Shaping a minibinder against signal recognition particle 19 kDa protein

The target is the signal recognition particle 19 kDa protein from Candidatus Verstraetearchaeota. Its site combines a positively charged stretch near the N-terminus with a helix near the C-terminus that bears both nonpolar and charged side chains.

Target sequence: MSRDRNYLVVWPAYFDSQRTRLEGRKVPKALSVEAPSVELIYEVCKELGLAPILELDKRLPRSHWEKSGRVLIKKVKKKTDLLMEIGKALHDKSLALKLKPGSKSK

Starting binder, 65 residues: YSFSLSTKIRILIYYHNMYQDIKNNPGKYDKEDAAFVAAMMADYRREIAKETGKPYTIEEAKKLL

Predicted structure:
Amino acid sequence: MSRDRNYLVVWPAYFDSQRTRLEGRKVPKALSVEAPSVELIYEVCKELGLAPILELDKRLPRSHWEKSGRVLIKKVKKKTDLLMEIGKALHDKSLALKLKPGSKSK
Amino acid sequence: YSFSLSTKIRILIYYHNMYQDIKNNPGKYDKEDAAFVAAMMADYRREIAKETGKPYTIEEAKKLL
């Protein structure tokens, strides 16, 4: 299958609270997480219906010494809107994991 | 996926505390962070109200824990 040019590449750096905008963060700090997991980003994208594809061995071009992985999603709306939705969901899911394992509270 | 009621309340409290931190430390955050945090708080208050049958203030929601 040929790769569809109507997808977006989503890097963990986009949501990393420890990065500046110049260093690759693309969402507000309030929607970002420390050291975000590419696997968690994949799960969030799946929950949002974005048909994600997980690519674990990819490196961000400017940080080729880091194997961060990436997620490919369908571009179903403007990139900035998609990244904001992903950031919101990722941040809240990351919080929920830190606050309590979901199975124990109720 | 859906969070438990207690998890939603803890997240709401987290955003409330972040909103206060933004007010006290504006240089620590992006200028748009306050608006996004307020929107997240509103969303979580709405979700909690759906589940409990009535709207709650932050302080009322804390009492549900």
């Amino acid at each position: 299958m040929s790769r569809d040019r109507n997808y977006l590449v989503v890097w963990p750096a986009y949501f990393d609270s420890q990065r500046t905008r110049l260093e690759g963060r693309k969402v507000p700090k309030a929607l970002s997480v420390e050291a975000p997991s590419v696997e968690l980003i994949y799960e969030v994208c799946k929950e949002l219906g974005l048909a994600p594809i997980l690519e674990l061995d990819k490196r961000l071009p400017r940080s080729h010494w880091e194997k961060s992985g990436r997620v490919l999603i369908k571009k179903v709306k403007k990139k900035t809107d998609l990244l904001m939705e992903i950031g919101k969901a990722l941040h809240d899911k990351s919080l929920a994991l830190k606050l309590k394992p979901g199975s124990k509270s109720k | 996926y859906s969070f438990s009621l207690s998890t939603k309340i803890r997240i709401l409290i987290y955003y409330h505390n972040m909103y206060q931190d933004i007010k006290n430390n504006p240089g620590k955050y992006d200028k748009e962070d306050a608006a996004f945090v307020a929107a997240m708080m509103a969303d979580y208050r709405r979700e909690i109200a759906k589940e409990t049958g009535k709207p709650y203030t932050i302080e009322e929601a804390k009492k549900l824990l």

The binder meets this site mainly through two helices and their connecting loop. Nothing here is measured: a prediction model supplies the structures, and its rating of the interface decides each outcome. Each trial swaps binder residues in the best design so far, called the reference, which changes only when a variant outranks it.

Trial 1. What happens with Ile11Val in the first helix and Asp30Gln in the connecting loop?

Result: The variant ranks far worse, with no reliable placement on the target. In the reference, Ile11 rests against target Leu95, and Asp30 forms salt bridges with target Arg21 and Arg25. Valine is smaller and glutamine is uncharged, so either swap could be responsible.

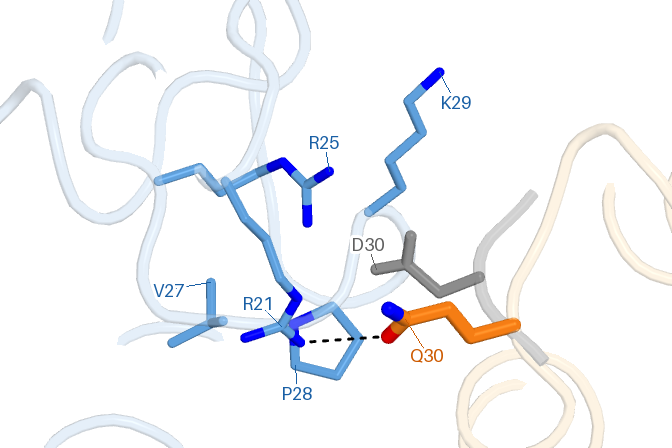
Asp30Gln beside target Arg21, Arg25 and Lys29, with the old side chain gray, the new one orange and target residues blue. These views use one predicted model apiece and draw its polar contacts as dashes; the text counts only contacts that most of the models share.

Trial 2. How does Tyr29Trp, in the connecting loop, fare?

Result: The modelled interface deteriorates, and the binder's placement becomes uncertain. Tyr29 has no consistent target contact here, so contacts offer no explanation. The larger ring may fit the loop poorly.

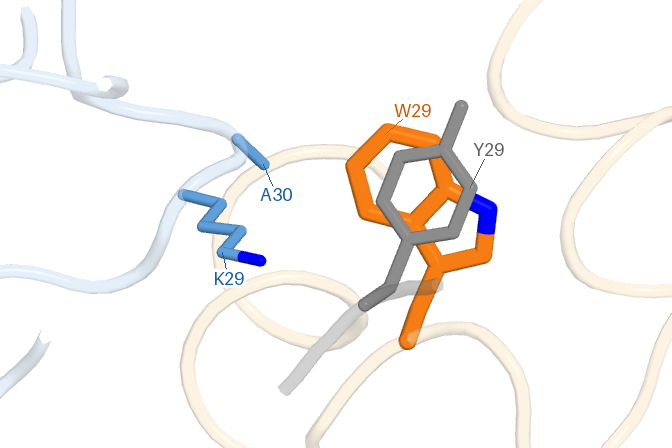
Tyr29Trp, overlaid on the reference pose, near target Lys29 and Ala30.

Trial 3. What follows from Phe3Leu near the N-terminus and Ser6Asn in the first helix?

Result: By the model, this variant is less likely to bind, and its pose is unreliable. Phe3 lies against target Asp92, Lys93 and Ala96, whereas Ser6 has no regular partner. Losing the broad ring is a plausible cause, though it is not tested alone.

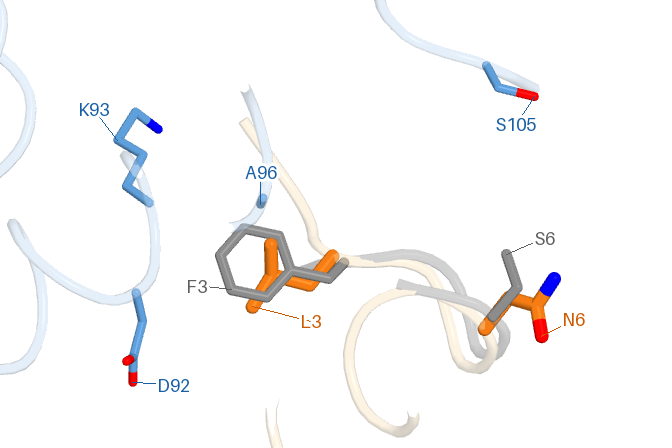
Phe3Leu and Ser6Asn with target Asp92, Lys93 and Ala96.

Trial 4. What do Lys23Leu in the first helix and Glu32Asp in the connecting loop do?

Result: The modelled interface improves, and both swaps enter the reference. Glu32 pairs with target Arg21 and touches target Pro28, but the shorter aspartate keeps neither contact. Position 23 has no lasting contact before or after. Elsewhere, binder Tyr15 gains packing against target Leu31, and binder Asp43 loses its salt bridge to target Lys88. The lost bridges appear dispensable, but neither swap can be credited separately.

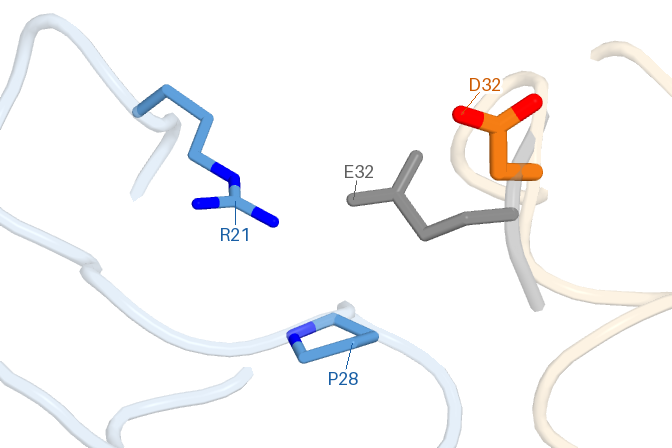
Glu32Asp beside target Arg21 and Pro28.

Trial 5. How do Phe36Tyr and Tyr44Val, both in the second helix, affect the design?

Result: It ranks far worse and cannot be placed with confidence. Phe36 sits against target Pro28 and Met84, nonpolar neighbours that may disfavor an added hydroxyl. Tyr44 hydrogen-bonds to target Asp92, which a valine side chain cannot do. Either change could matter.

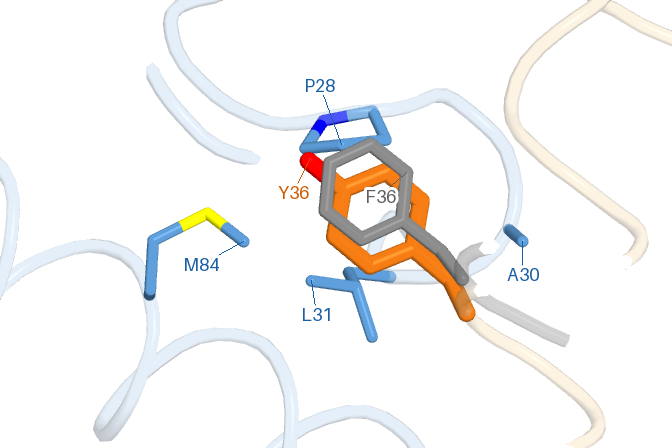
Phe36Tyr among target Pro28, Leu31 and Met84.

Trial 6. What comes of Tyr14Ser in the first helix with Met40Asp in the second?

Result: The modelled interface deteriorates sharply, leaving no dependable pose. Tyr14 covers target His91 and Leu95, while Met40 touches target Leu31 and Lys88. Both swaps remove packing surface, and aspartate may be costly to bury even near a lysine.

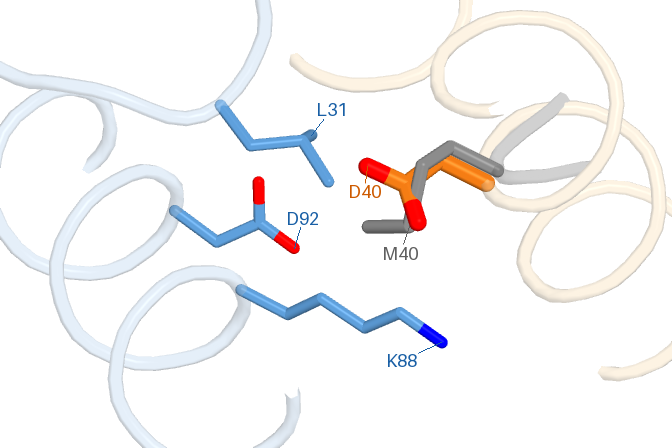
Met40Asp, overlaid on the reference pose, with target Leu31, Lys88 and Asp92.

Trial 7. What about Thr7Tyr in the first helix and Asp33Val in the second?

Result: Binding is predicted to be far less likely, and no clear pose emerges. Thr7 meets target Ala96, where tyrosine may be too bulky. Asp33 hydrogen-bonds to the backbone of target Ala30, a role valine's side chain cannot fill. The effects cannot be separated.

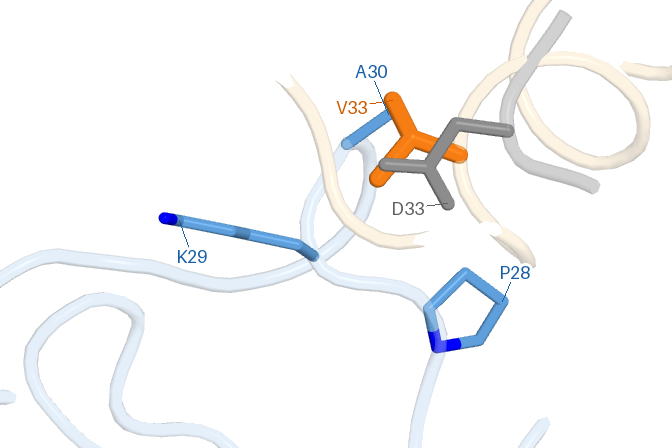
Asp33Val, overlaid on the reference pose, beside target Pro28, Lys29 and Ala30.

Trial 8. How does the design respond to Phe3Ile with Ile11Val?

Result: It ranks far worse, without a trustworthy placement. Both original residues lean on the target helix, Phe3 at target Asp92, Lys93 and Ala96, and Ile11 at target Asp92 and Leu95. Smaller side chains may leave gaps, which would also fit trials 1 and 3.

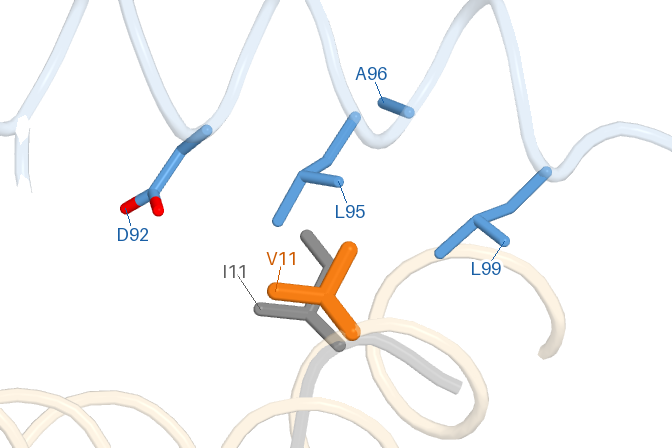
Ile11Val facing target Asp92, Leu95, Ala96 and Leu99.

Trial 9. What is the effect of Tyr29Phe and Asp33Asn?

Result: The pair ranks worse. Position 29 shifts from grazing target Ala30 to resting on target Lys29, while Asn33 keeps the bond to target Ala30 but loses its packing against target Lys29. Binder Tyr15 leaves target Leu31, and binder Asp30 loses its bond to the backbone of target Lys29, suggesting a disturbed fit around the loop.

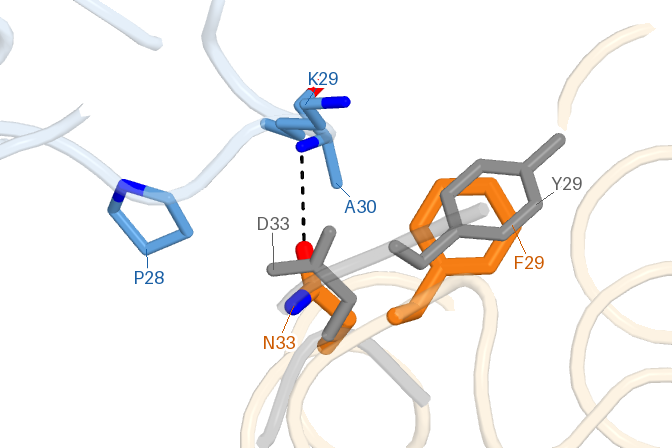
Asp33Asn and Tyr29Phe near target Pro28, Lys29 and Ala30.

Trial 10. Where do Tyr14His in the first helix and Ala49Lys in the second leave the design?

Result: It is more likely to bind, by the model, and becomes the reference. His14 keeps tyrosine's contact with target Leu95 but not with target His91. Position 49 engages no target residue consistently in either form. A smaller ring seems sufficient at position 14, though the contacts do not explain the gain or show which swap supplies it.

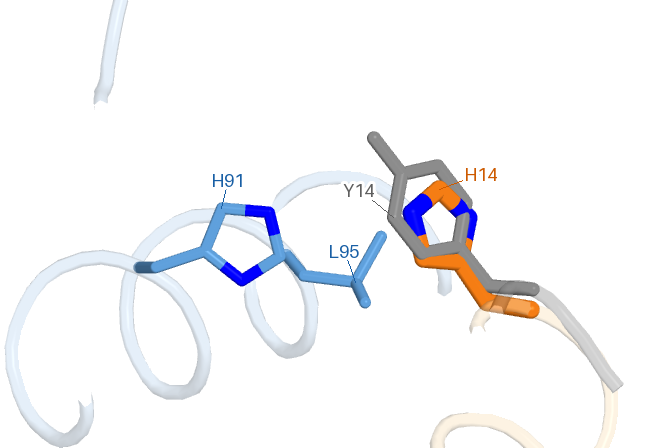
Tyr14His beside target His91 and Leu95.

Trial 11. What does Lys28Pro do in the connecting loop?

Result: The modelled interface deteriorates greatly, and the pose is in doubt. Lys28 makes a backbone hydrogen bond to target Lys29. Proline lacks an amide hydrogen and restricts backbone shape, so it probably disrupts that arrangement.

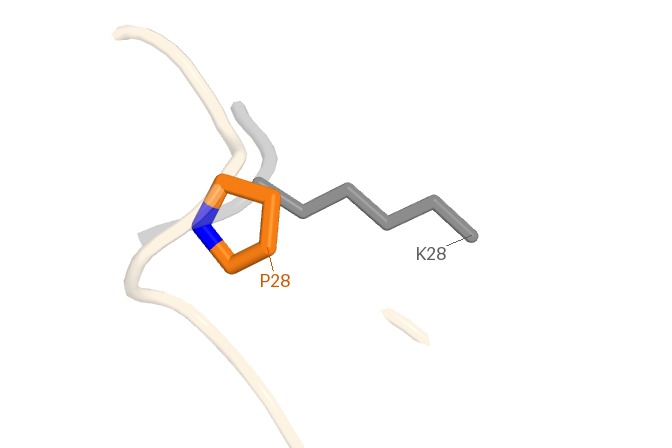
Lys28Pro, overlaid on the reference pose, with no target residue near enough to draw.

Trial 12. How does Ile11Leu fare alone?

Result: It ranks far worse. Leucine touches target Asp92 and Leu95 just as isoleucine does, although binder Tyr29 loses contact with target Ala30. That hardly explains so large a drop. Isoleucine's exact shape may matter, consistent with both valine trials.

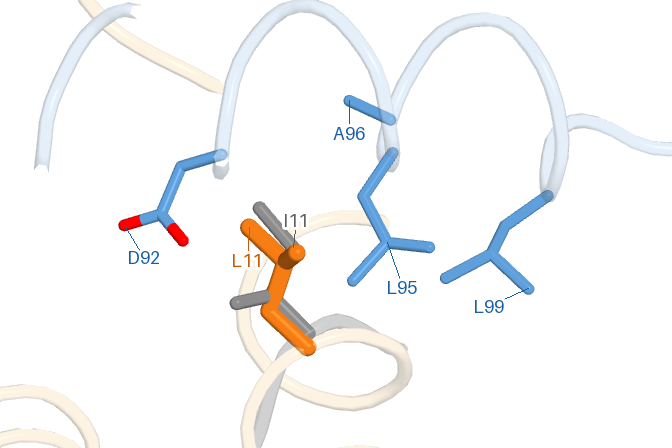
Ile11Leu facing target Asp92, Leu95, Ala96 and Leu99.

Trial 13. What happens when Tyr29Asp accompanies Phe36Gln?

Result: The model finds binding far less likely. Asp29 gives up tyrosine's packing against target Ala30. Gln36 keeps target Met84 but trades target Pro28 for Leu31, putting a polar group among nonpolar ones. Binder Lys28 and Asp30 lose their hydrogen bonds to target Lys29, and binder Ile11 leaves target Asp92. Removing either ring could cause this loosening.

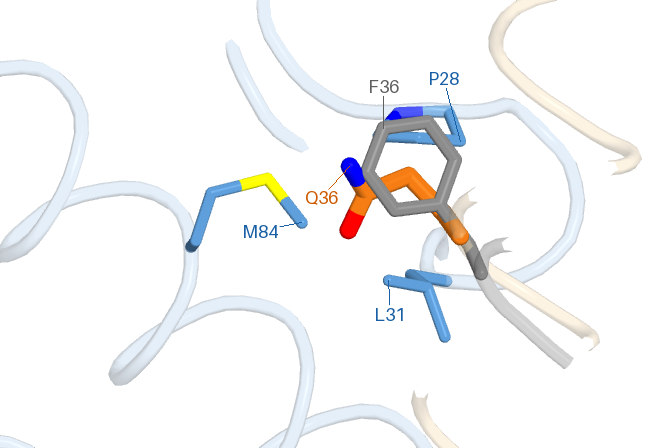
Phe36Gln among target Pro28, Leu31 and Met84.

Trial 14. What is the outcome of Met40Phe?

Result: The modelled interface deteriorates. In the current reference Met40 touches target Lys88, and phenylalanine also reaches target Leu31. However, binder Tyr15 loses that same leucine, and binder Tyr29 loses target Ala30. The rigid ring may crowd a space that flexible methionine shares more easily.

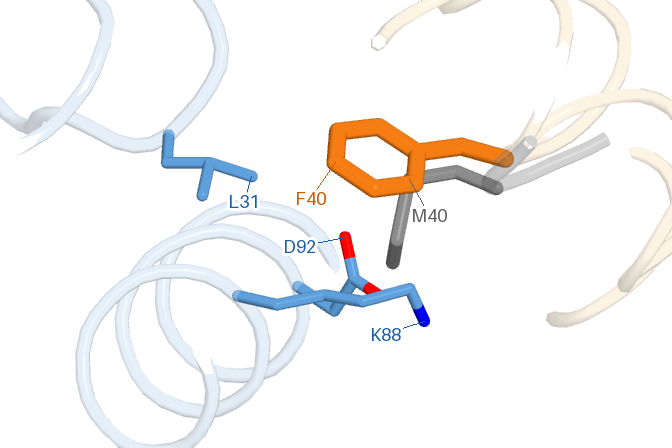
Met40Phe with target Leu31, Lys88 and Asp92.

Trial 15. How does Ile22Leu, in the first helix, compare with the reference?

Result: It ranks worse. Neither side chain holds a contact with the target, and binder Phe36 even gains one with target Leu31. The contacts leave the drop unexplained, though packing within the binder may change.

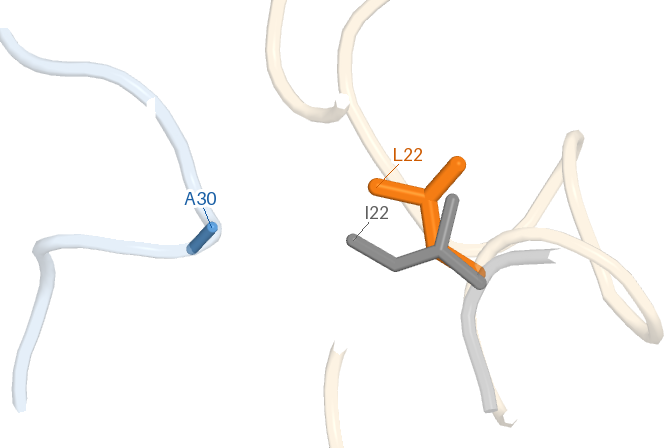
Ile22Leu with target Ala30.

Trial 16. What does Tyr1Gln do at the N-terminus?

Result: The modelled interface improves, and the swap joins the reference. Tyr1 only brushes target Glu47, whereas Gln1 lies against target Ala89 and hydrogen-bonds to its backbone. This plausibly secures the binder's tip to the target helix.

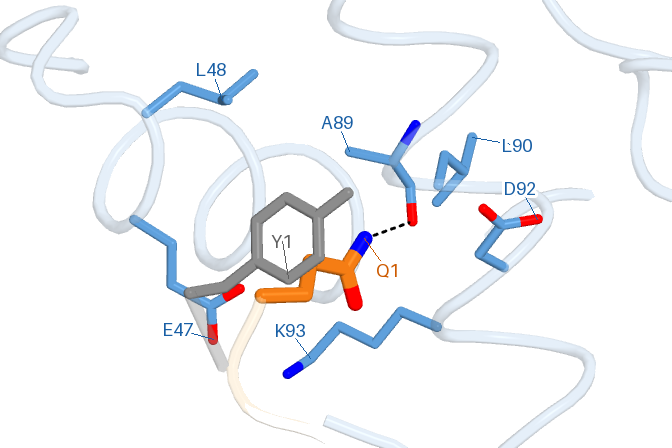
Tyr1Gln near target Glu47, Ala89 and Lys93.

The best design is that of trial 16, carrying Tyr1Gln, Tyr14His, Lys23Leu, Glu32Asp and Ala49Lys. It ranks far better than the start, and its interface is predicted with confidence.

Final sequence: QSFSLSTKIRILIHYHNMYQDILNNPGKYDKDDAAFVAAMMADYRREIKKETGKPYTIEEAKKLL

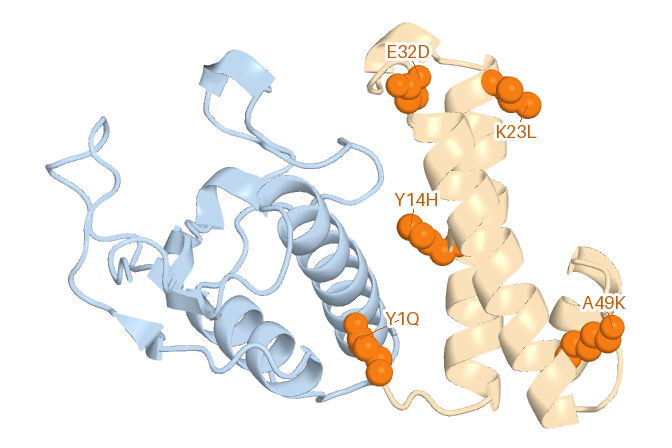
The final complex, with the target pale blue, the binder pale orange and side chains that differ from the start as orange spheres.

Along the target helix, the predictions favor close packing from binder Phe3 and Ile11, a small residue such as Thr7, and a ring at position 14. They also favor hydrogen-bonding groups: Gln1 for target Ala89, Tyr15 for target His91 and Asp92, and Tyr44 for target Asp92. Nonpolar binder Phe36 and flexible Met40 suit the surface around target Pro28, Leu31, Met84 and Lys88.

At the positively charged stretch, the predictions favor binder Asp30 facing target Arg21 and Arg25, Tyr29 and Asp33 against target Ala30, and a backbone at position 28 that can bond to target Lys29. Many of these preferences rest on paired swaps, and that for Tyr15 on contacts alone. Single swaps argue most strongly against proline at binder position 28 and leucine at 11, and also against tryptophan at 29, phenylalanine at 40 and leucine at 22.